# Designing a minibinder for DUF724 domain-containing protein 6-like

Target, DUF724 domain-containing protein 6-like: SNSFAPRIRLPPFLKPGAAVEISSNESGFRGSWYMGKVVAVPSSDSTTTKCEVEYTTLFFDKEGRKRLREVVDVGQLRPPAPAVSEREKRREVAVGDDVDAFYSDGWWEGTVTEVMGDGRMSVYFRASKEQIRFRRDELRFHREWVNGAWRPPIEETEVDE

Starting binder: MRGFRGDDNRDAIQEAYRLSVLIRNFLDGLPDSLFDLASALMRVSEADRDRVLDEYGPEDLSDEEIAILEQFLALKDEKKLAAVRARGRRR

Predicted structure:
């Protein structure tokens, strides 16, 4: 039969040189986001949904001479999470909050299980069943990138006036 | 700040992640002659490797091709070790 494959429409943030966060489809790394940049995107005539990315802090070699690159599905990519606002920095973290913890040069989704008197928080990572302590500045409140938008939405400070 | 992150003692999670990427890149660069064998090796545990290698046979592969496969298996073993070390830290 005669059929036309539609052109792949890439999300607007996927341009060569753009900063991205990179996820993994491997179960052991679920919930992680590593920083990188887009090296190449598929052409508008392509049926592939693959992009080449370069990791910011991971290297091909142990000497750190060559940054690691990978071809990933566009669904593994999102824009960098919004910069933490001054309001968010002052927001108290509570037990039960969903956070991303900066660990091993990536952001890892977890849940706060303890807020200690010295200002540290314990975070539980469901996939690894680990509980690890973090300073407040090593955490960010968890956000999802869904259908081209952050959830929760980027908070508008003028709305809170 | 996290201490000693600049040390060459990368934590096991980061190393497992890096090795995972290296393995995927290695597979993308394999000669066509090795594609079916490498695909079979990805699906089996270490215990089944000898059976898979016997089926596709070193006699069917050059010494160079065998060396390539040994590098691939070494990466998989190193990644598995890093992943085990990462999980052991929660104890």
């Amino acid at each position: 039969s005669n059929s036309f494959a539609p052109r792949i429409r890439l999300p607007p943030f996927l341009k060569p040189g753009a900063a991205v966060e990179i996820s993994s489809n491997e179960s052991g790394f679920r919930g992680s986001w590593y920083m990188g940049k887009v090296v190449a995107v598929p052409s508008s005539d392509s049926t592939t949904t693959k992009c080449e990315v370069e990791y910011t802090t991971l290297f091909f070699d142990k000497e750190g001479r060559k940054r690691l690159r990978e071809v990933v599905d566009v669904g593994q990519l999102r824009p960098p999470a919004p910069a933490v606002s001054e309001r968010e920095k002052r927001r108290e973290v509570a037990v039960g909050d969903d956070v991303d913890a900066f660990y091993s040069d990536g952001w890892w989704e977890g849940t706060v299980t303890e807020v200690m008197g010295d200002g540290r928080m314990s975070v539980y990572f469901r996939a690894s069943k680990e509980q690890i302590r973090f300073r407040r500045d090593e955490l960010r409140f968890h956000r999802e990138w869904v259908n081209g938008a952050w959830r929760p939405p980027i908070e508008e400070t003028e709305v809170d006036e | 700040m996290r201490g000693f992150r600049g040390d060459d003692n990368r934590d096991a999670i980061q190393e497992a992640y890096r090795l995972s990427v290296l393995i995927r890149n290695f597979l993308d660069g394999l000669p066509d002659s090795l594609f079916d064998l490498a695909s079979a090796l990805m699906r089996v545990s270490e215990a089944d490797r000898d059976r898979v290698l016997d089926e596709y046979g070193p006699e069917d592969l050059s010494d160079e091709e065998i060396a390539i496969l040994e590098q691939f298996l070494a990466l998989k073993d190193e990644k598995k070790l890093a992943a085990v070390r990462a999980r052991g830290r929660r104890r």

All structures and binding outcomes here are computed predictions, and none has been measured.

## Trial 1

What does R5L do to a binder loop where Arg5 has no lasting target contact?

Result: It ranks about the same and is not kept. The binder shifts, and Leu5 meets target Tyr103, Trp108 and Phe125. Losing a salt bridge to target Glu70 may offset this new packing.

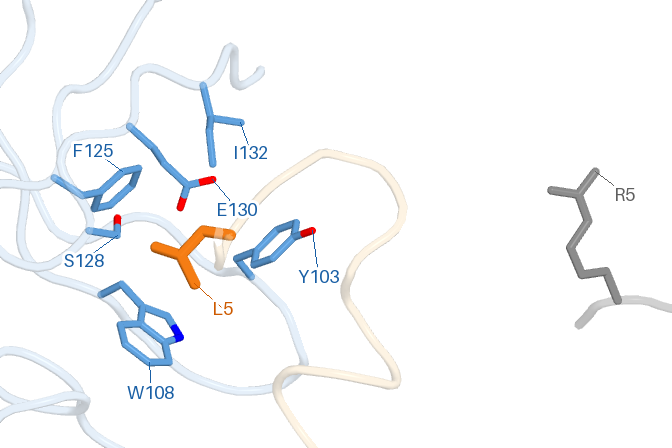
R5L, with the old side chain gray, the new one orange and target residues, including Tyr103, Trp108 and Phe125, blue. Throughout, dashed lines are the polar contacts of just the one model drawn; only those that persist from model to model count as bonds in the text.

## Trial 2

Binder Arg5 and Arg10 lack steady partners, while Lys79 in helix 4 forms a salt bridge with target Glu26. How does R5L+R10P+K79F fare?

Result: It is predicted to bind more tightly and becomes the working design. In a shifted pose, Leu5 nestles against target Tyr103, Trp108, Phe125 and Ile132, Pro10 against Tyr103 and Ser104, and Phe79 against Glu26. The binder's loop also gains backbone hydrogen bonds to target Gly28, Ala127 and Ser128. Since R5L alone changes little, one or both of the other swaps probably matter.

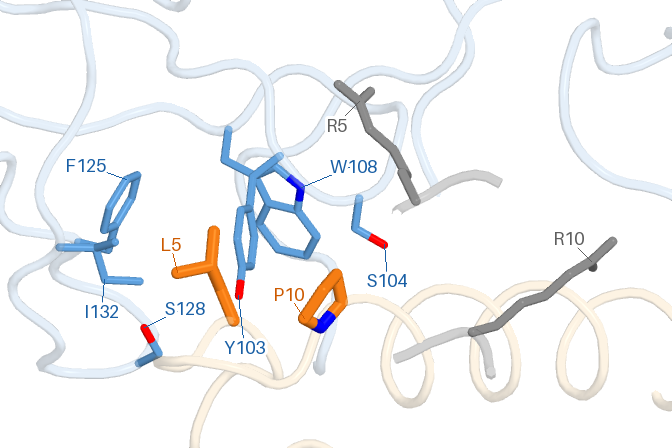
R5L and R10P beside target Tyr103, Ser104, Trp108 and Phe125.

## Trial 3

Binder Leu5 touches the target's aromatic cluster, Tyr17 hydrogen-bonds to target Tyr55 beside Phe29 and Tyr34, and Leu22 rests on target Phe60. What follows from L5M+Y17W+L22V?

Result: It ranks far worse and is dropped. No reliable bound arrangement emerges. Tryptophan may be too large for the Tyr17 site, but the three effects cannot be separated.

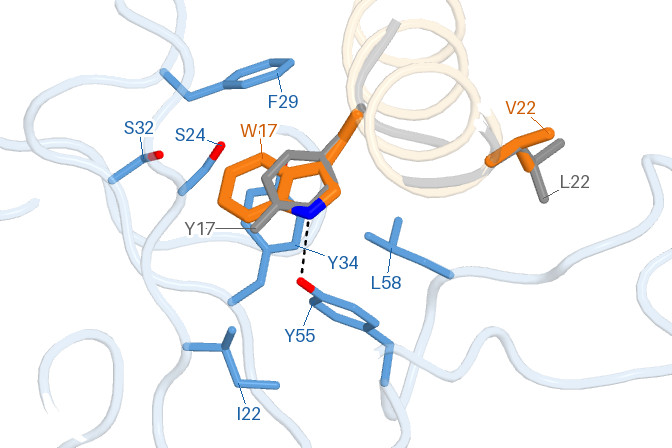
Y17W and L22V, with target Phe29, Tyr34, Tyr55 and Leu58.

## Trial 4

The backbone of binder Gly6 hydrogen-bonds to target Tyr103. What happens when G6S adds a side chain?

Result: The modelled interaction gets stronger, and G6S joins the working design. Ser6 keeps that bond and touches target Glu130, while binder Asp7 reaches target Ile132. Serine is less flexible than glycine and may steady the loop.

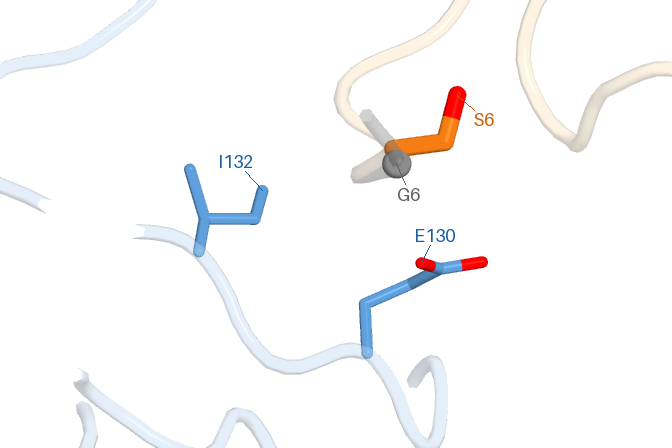
G6S near target Glu130 and Ile132.

## Trial 5

Binder Leu5 sits on the aromatic cluster, Ile23 has no regular target partner, and Phe79 lies against target Glu26. What is the effect of L5R+I23L+F79A?

Result: The combination is expected to hurt and is set aside. Arg5 only grazes target Glu130, Leu23 and Ala79 make no lasting contact, and the binder shifts. Lost packing at position 5, 79 or both is a plausible cause.

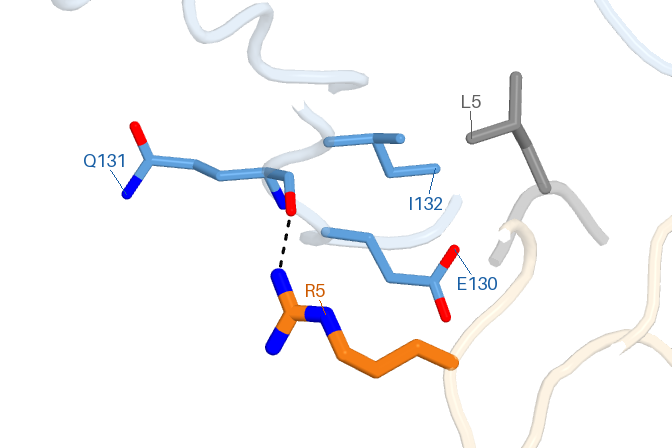
L5R with target Glu130, Gln131 and Ile132.

## Trial 6

In helix 1, binder Arg18 touches target Phe59 and Phe60 and hydrogen-bonds to the latter's backbone, but lies near the target's positive Lys62. Does R18Y suit this spot?

Result: It is predicted to bind far more weakly, so Arg18 stays. The binder cannot be placed with confidence. Although tyrosine removes the like charge, its rigid ring may not fit where flexible arginine does.

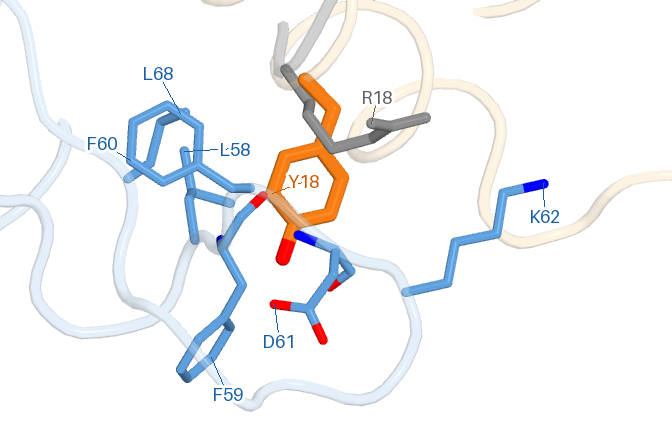
R18Y overlaid on the earlier pose, near target Phe59, Phe60 and Lys62.

## Trial 7

Binder Phe79 leans on target Glu26. How does the smaller hydrophobic side chain of F79L compare?

Result: It is predicted to destabilize the complex greatly and is rejected. Leu79 loses hold of the target, and the binder's loop gives up hydrogen bonds to target Ala127 and Ser128. The ring may help position the whole binder, since its local contact hardly explains so large an effect.

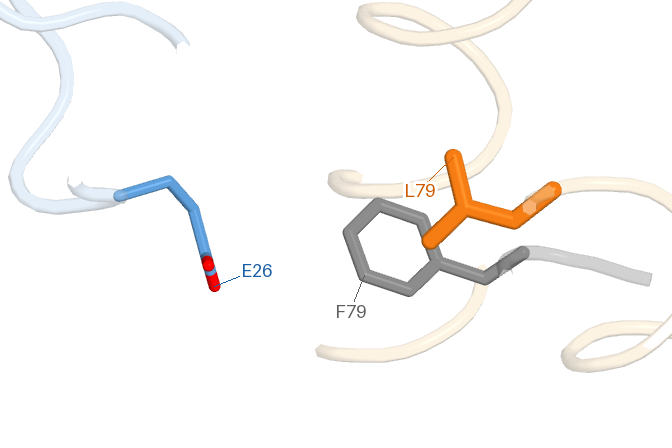
F79L beside target Glu26.

## Trial 8

Binder Leu5 contacts target Tyr103, Trp108, Phe125 and Ile132. Does moving the side chain's branch with L5I matter?

Result: The modelled interaction is essentially unchanged, and Leu5 stays. Ile5 meets the same residues and keeps the backbone hydrogen bond to target Ser128, suggesting that the site accepts either shape at this size.

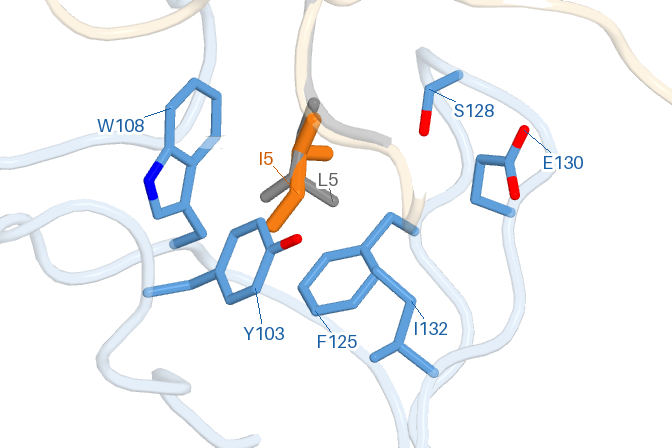
L5I among target Tyr103, Trp108, Phe125 and Ile132.

## Trial 9

Binder Arg87, in helix 4, only brushes target Glu130. What does R87F bring?

Result: It ranks worse and is not adopted. Phe87 settles on target Gly28 and Phe29, while binder Phe4 loses its packing and backbone hydrogen bond with Gly28. The new ring appears to compete with the loop for the same surface.

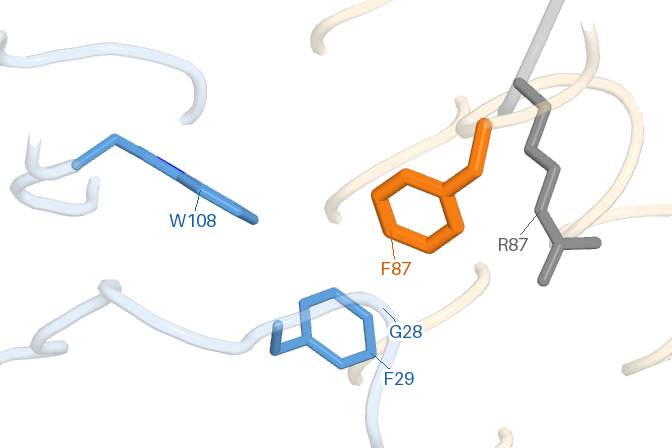
R87F with target Gly28, Phe29 and Trp108.

## Trial 10

Binder Val21, in helix 1, sits against target Leu68 and Glu70. How does the complex respond to V21H?

Result: The modelled interaction gets much weaker, and Val21 is retained. There is no trustworthy pose to inspect, but histidine may be too large or too polar for this site.

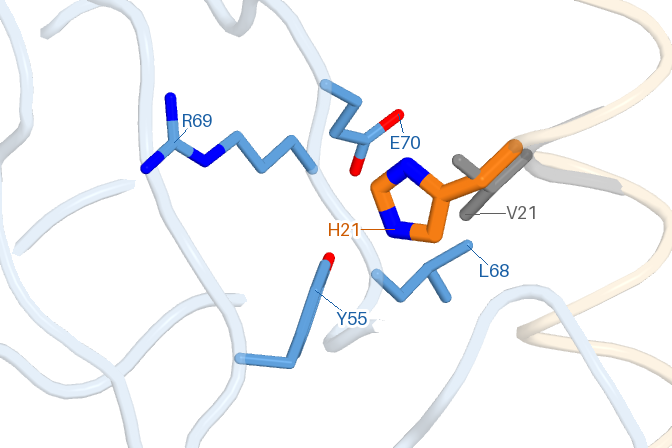
V21H overlaid on the earlier pose, near target Tyr55, Leu68 and Glu70.

## Trial 11

What happens when L5Q puts a polar amide where binder Leu5 meets the target's aromatic cluster?

Result: The variant is predicted to bind more weakly and is discarded. Gln5 finds no stable partner, the binder moves, and its backbone bonds to target Gly28 and Ala127 disappear. A hydrophobic side chain here probably anchors the surrounding loop.

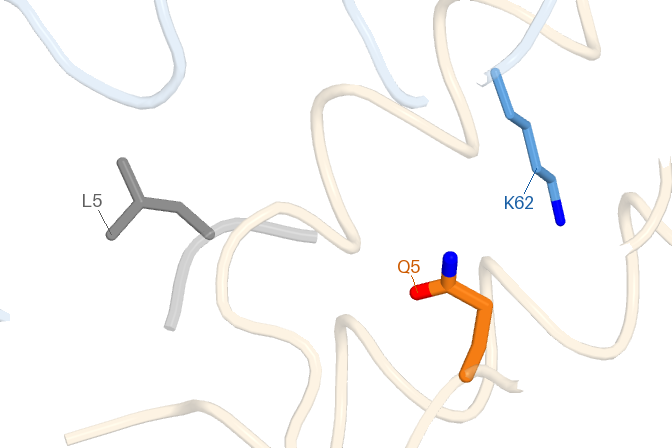
L5Q with the binders superimposed and target Lys62 drawn.

## Trial 12

Binder Arg18 lies along target Phe59 and Phe60, close to Lys62. What comes of shortening it with R18T?

Result: It ranks about level, leaving the working design unchanged. Thr18 touches target Leu68 instead. That contact and relief from charge repulsion may balance the loss of arginine's interactions.

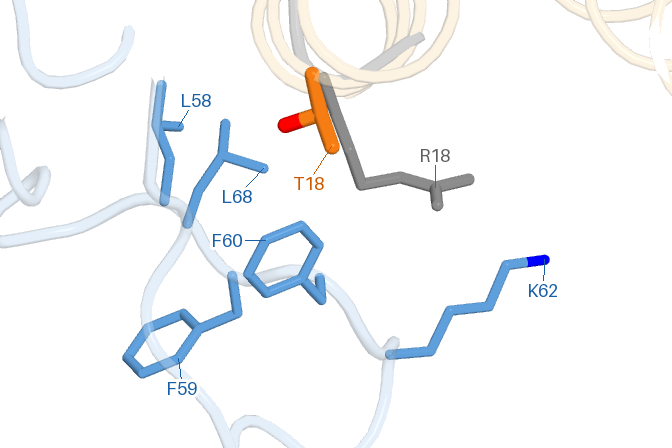
R18T near target Phe59, Phe60, Lys62 and Leu68.

## Trial 13

Binder Ser6 touches target Glu130 and bonds through its backbone to target Tyr103. Is S6Y expected to help or hurt?

Result: It is expected to hurt, so Ser6 remains. Tyr6 keeps both interactions, and the contacts therefore do not explain the decline.

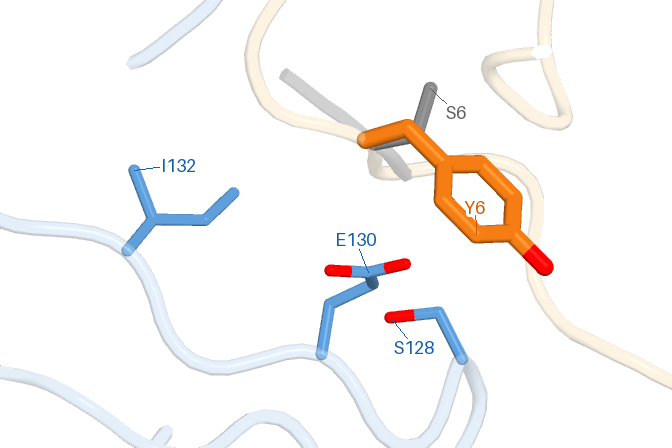
S6Y beside target Ser128, Glu130 and Ile132.

## Trial 14

Binder Phe4 covers target Glu26, Gly28 and Phe29, Arg18 meets target Phe59 and Phe60, and Phe79 also touches Glu26. Where does F4K+R18F+F79Y rank?

Result: It ranks far worse and is abandoned, with no dependable model of the complex. A ring at position 18 echoes R18Y, though either of the other swaps could also contribute.

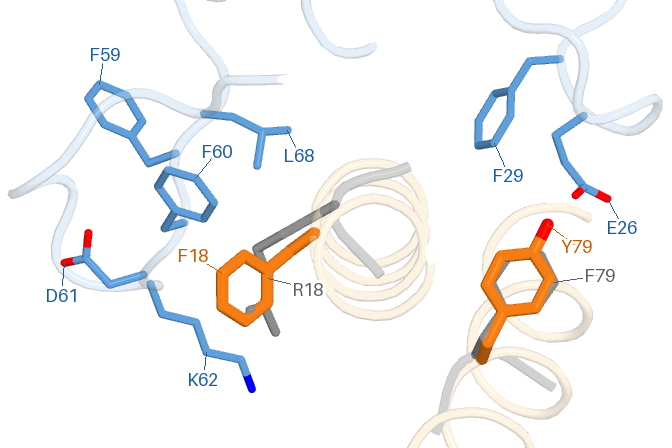
R18F and F79Y overlaid on the earlier pose, with target Glu26, Phe59 and Phe60.

## Trial 15

Binder Asp7, in the loop, touches target Ile132. What does reversing its charge with D7R do?

Result: The swap is predicted to stabilize the complex and enters the working design. Arg7 still touches Ile132 and adds a hydrogen bond to the backbone of target Gln131. That bond may explain the gain, perhaps aided by a positive charge near target Glu130.

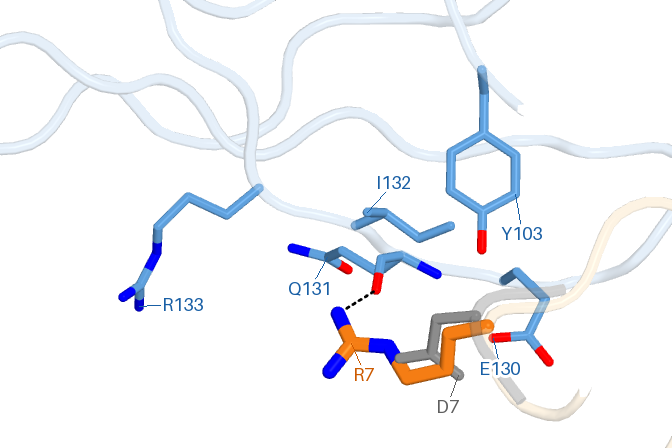
D7R with target Glu130, Gln131 and Ile132.

## Trial 16

Binder Phe4 lies across target Glu26, Gly28 and Phe29, pairing backbones with Gly28. What changes with F4L?

Result: The modelled interaction gets weaker, so Phe4 is kept. Leu4 holds on to Gly28 and Phe29 but misses Glu26, and binder Glu15 loses its salt bridge to target Lys62. The broader ring probably covers this target loop better.

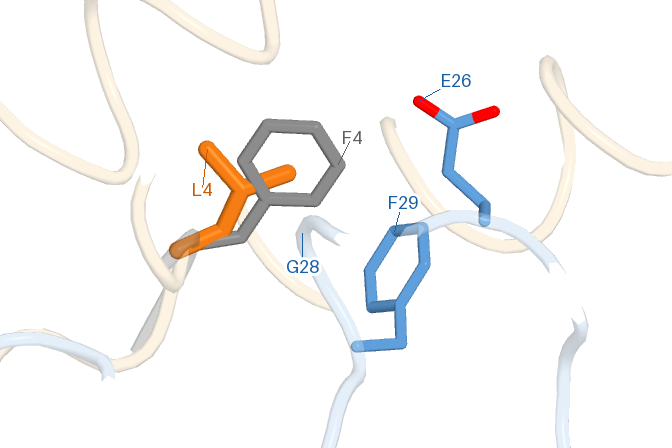
F4L against target Glu26, Gly28 and Phe29.

## Trial 17

Binder Leu5 now contacts target Tyr103, Trp108, Phe125 and Glu130, with a backbone hydrogen bond to Ser128. How does L5F fare among these rings?

Result: It is predicted to bind more weakly and is not carried forward. Phe5 keeps the packing and adds target Ile132, but loses its bond to Ser128. The extra bulk may nudge the loop out of register.

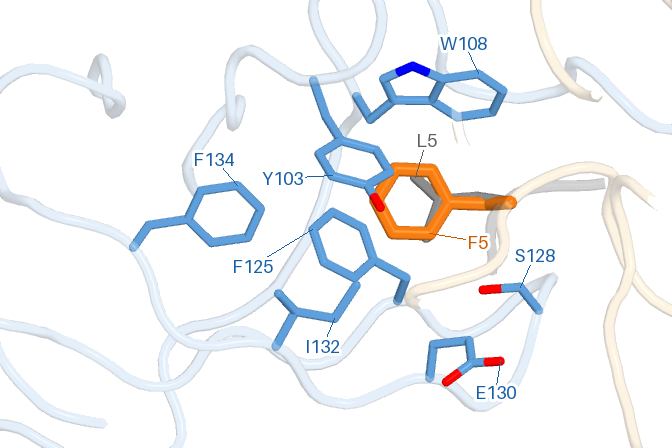
L5F among target Tyr103, Trp108, Phe125 and Ser128.

## Trial 18

Binder Ser6 bonds to target Tyr103 and rests against Glu130. What difference does S6N make?

Result: Predicted binding is about the same, and Ser6 stays. Asn6 keeps the backbone bond without touching Glu130, suggesting that this side-chain contact is dispensable.

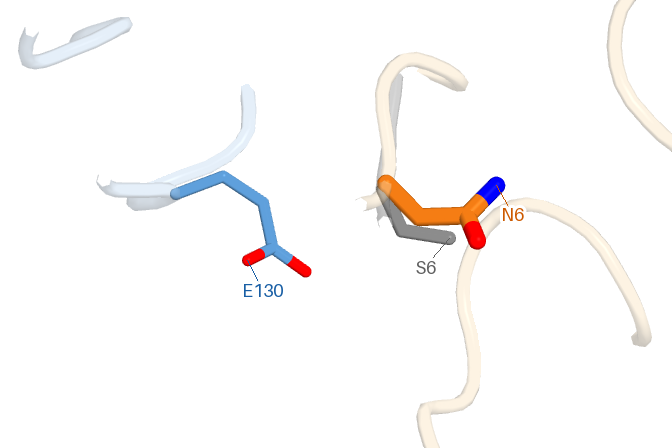
S6N near target Glu130.

## What this target wants from a binder

The best design carries R5L+G6S+D7R+R10P+K79F. It ranks far better than the start, and its interface is predicted with confidence.

Final binder: MRGFLSRDNPDAIQEAYRLSVLIRNFLDGLPDSLFDLASALMRVSEADRDRVLDEYGPEDLSDEEIAILEQFLALKDEFKLAAVRARGRRR

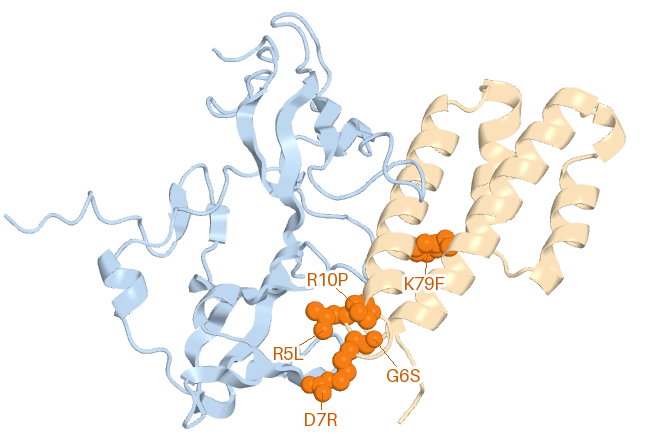
The final complex, with the target pale blue, the binder pale orange and side chains that differ from the start as orange spheres.

The predictions favor a binder loop held by backbone hydrogen bonds and hydrophobic anchors. Phe4 suits the target surface around Gly28, while leucine or isoleucine at position 5 suits target Tyr103, Trp108 and Phe125. Position 6 does best with a small polar residue, serine or asparagine, and Arg7 reaches the backbone of target Gln131.

In helix 1, the favored design sets Pro10 and Ile13 against target Tyr103, hydrogen-bonds Gln14 to target Asp105 and Tyr17 to target Tyr55, and places compact Val21 by target Leu68. Of these, only Val21 is tested alone. Binder position 18 accepts arginine or threonine, and in helix 4 phenylalanine at 79 is strongly preferred to leucine against target Glu26.

The predictions argue against aromatic rings at binder positions 5, 6, 18 and 87, a polar residue at 5, histidine at 21, and trimming Phe4 or Phe79 to leucine.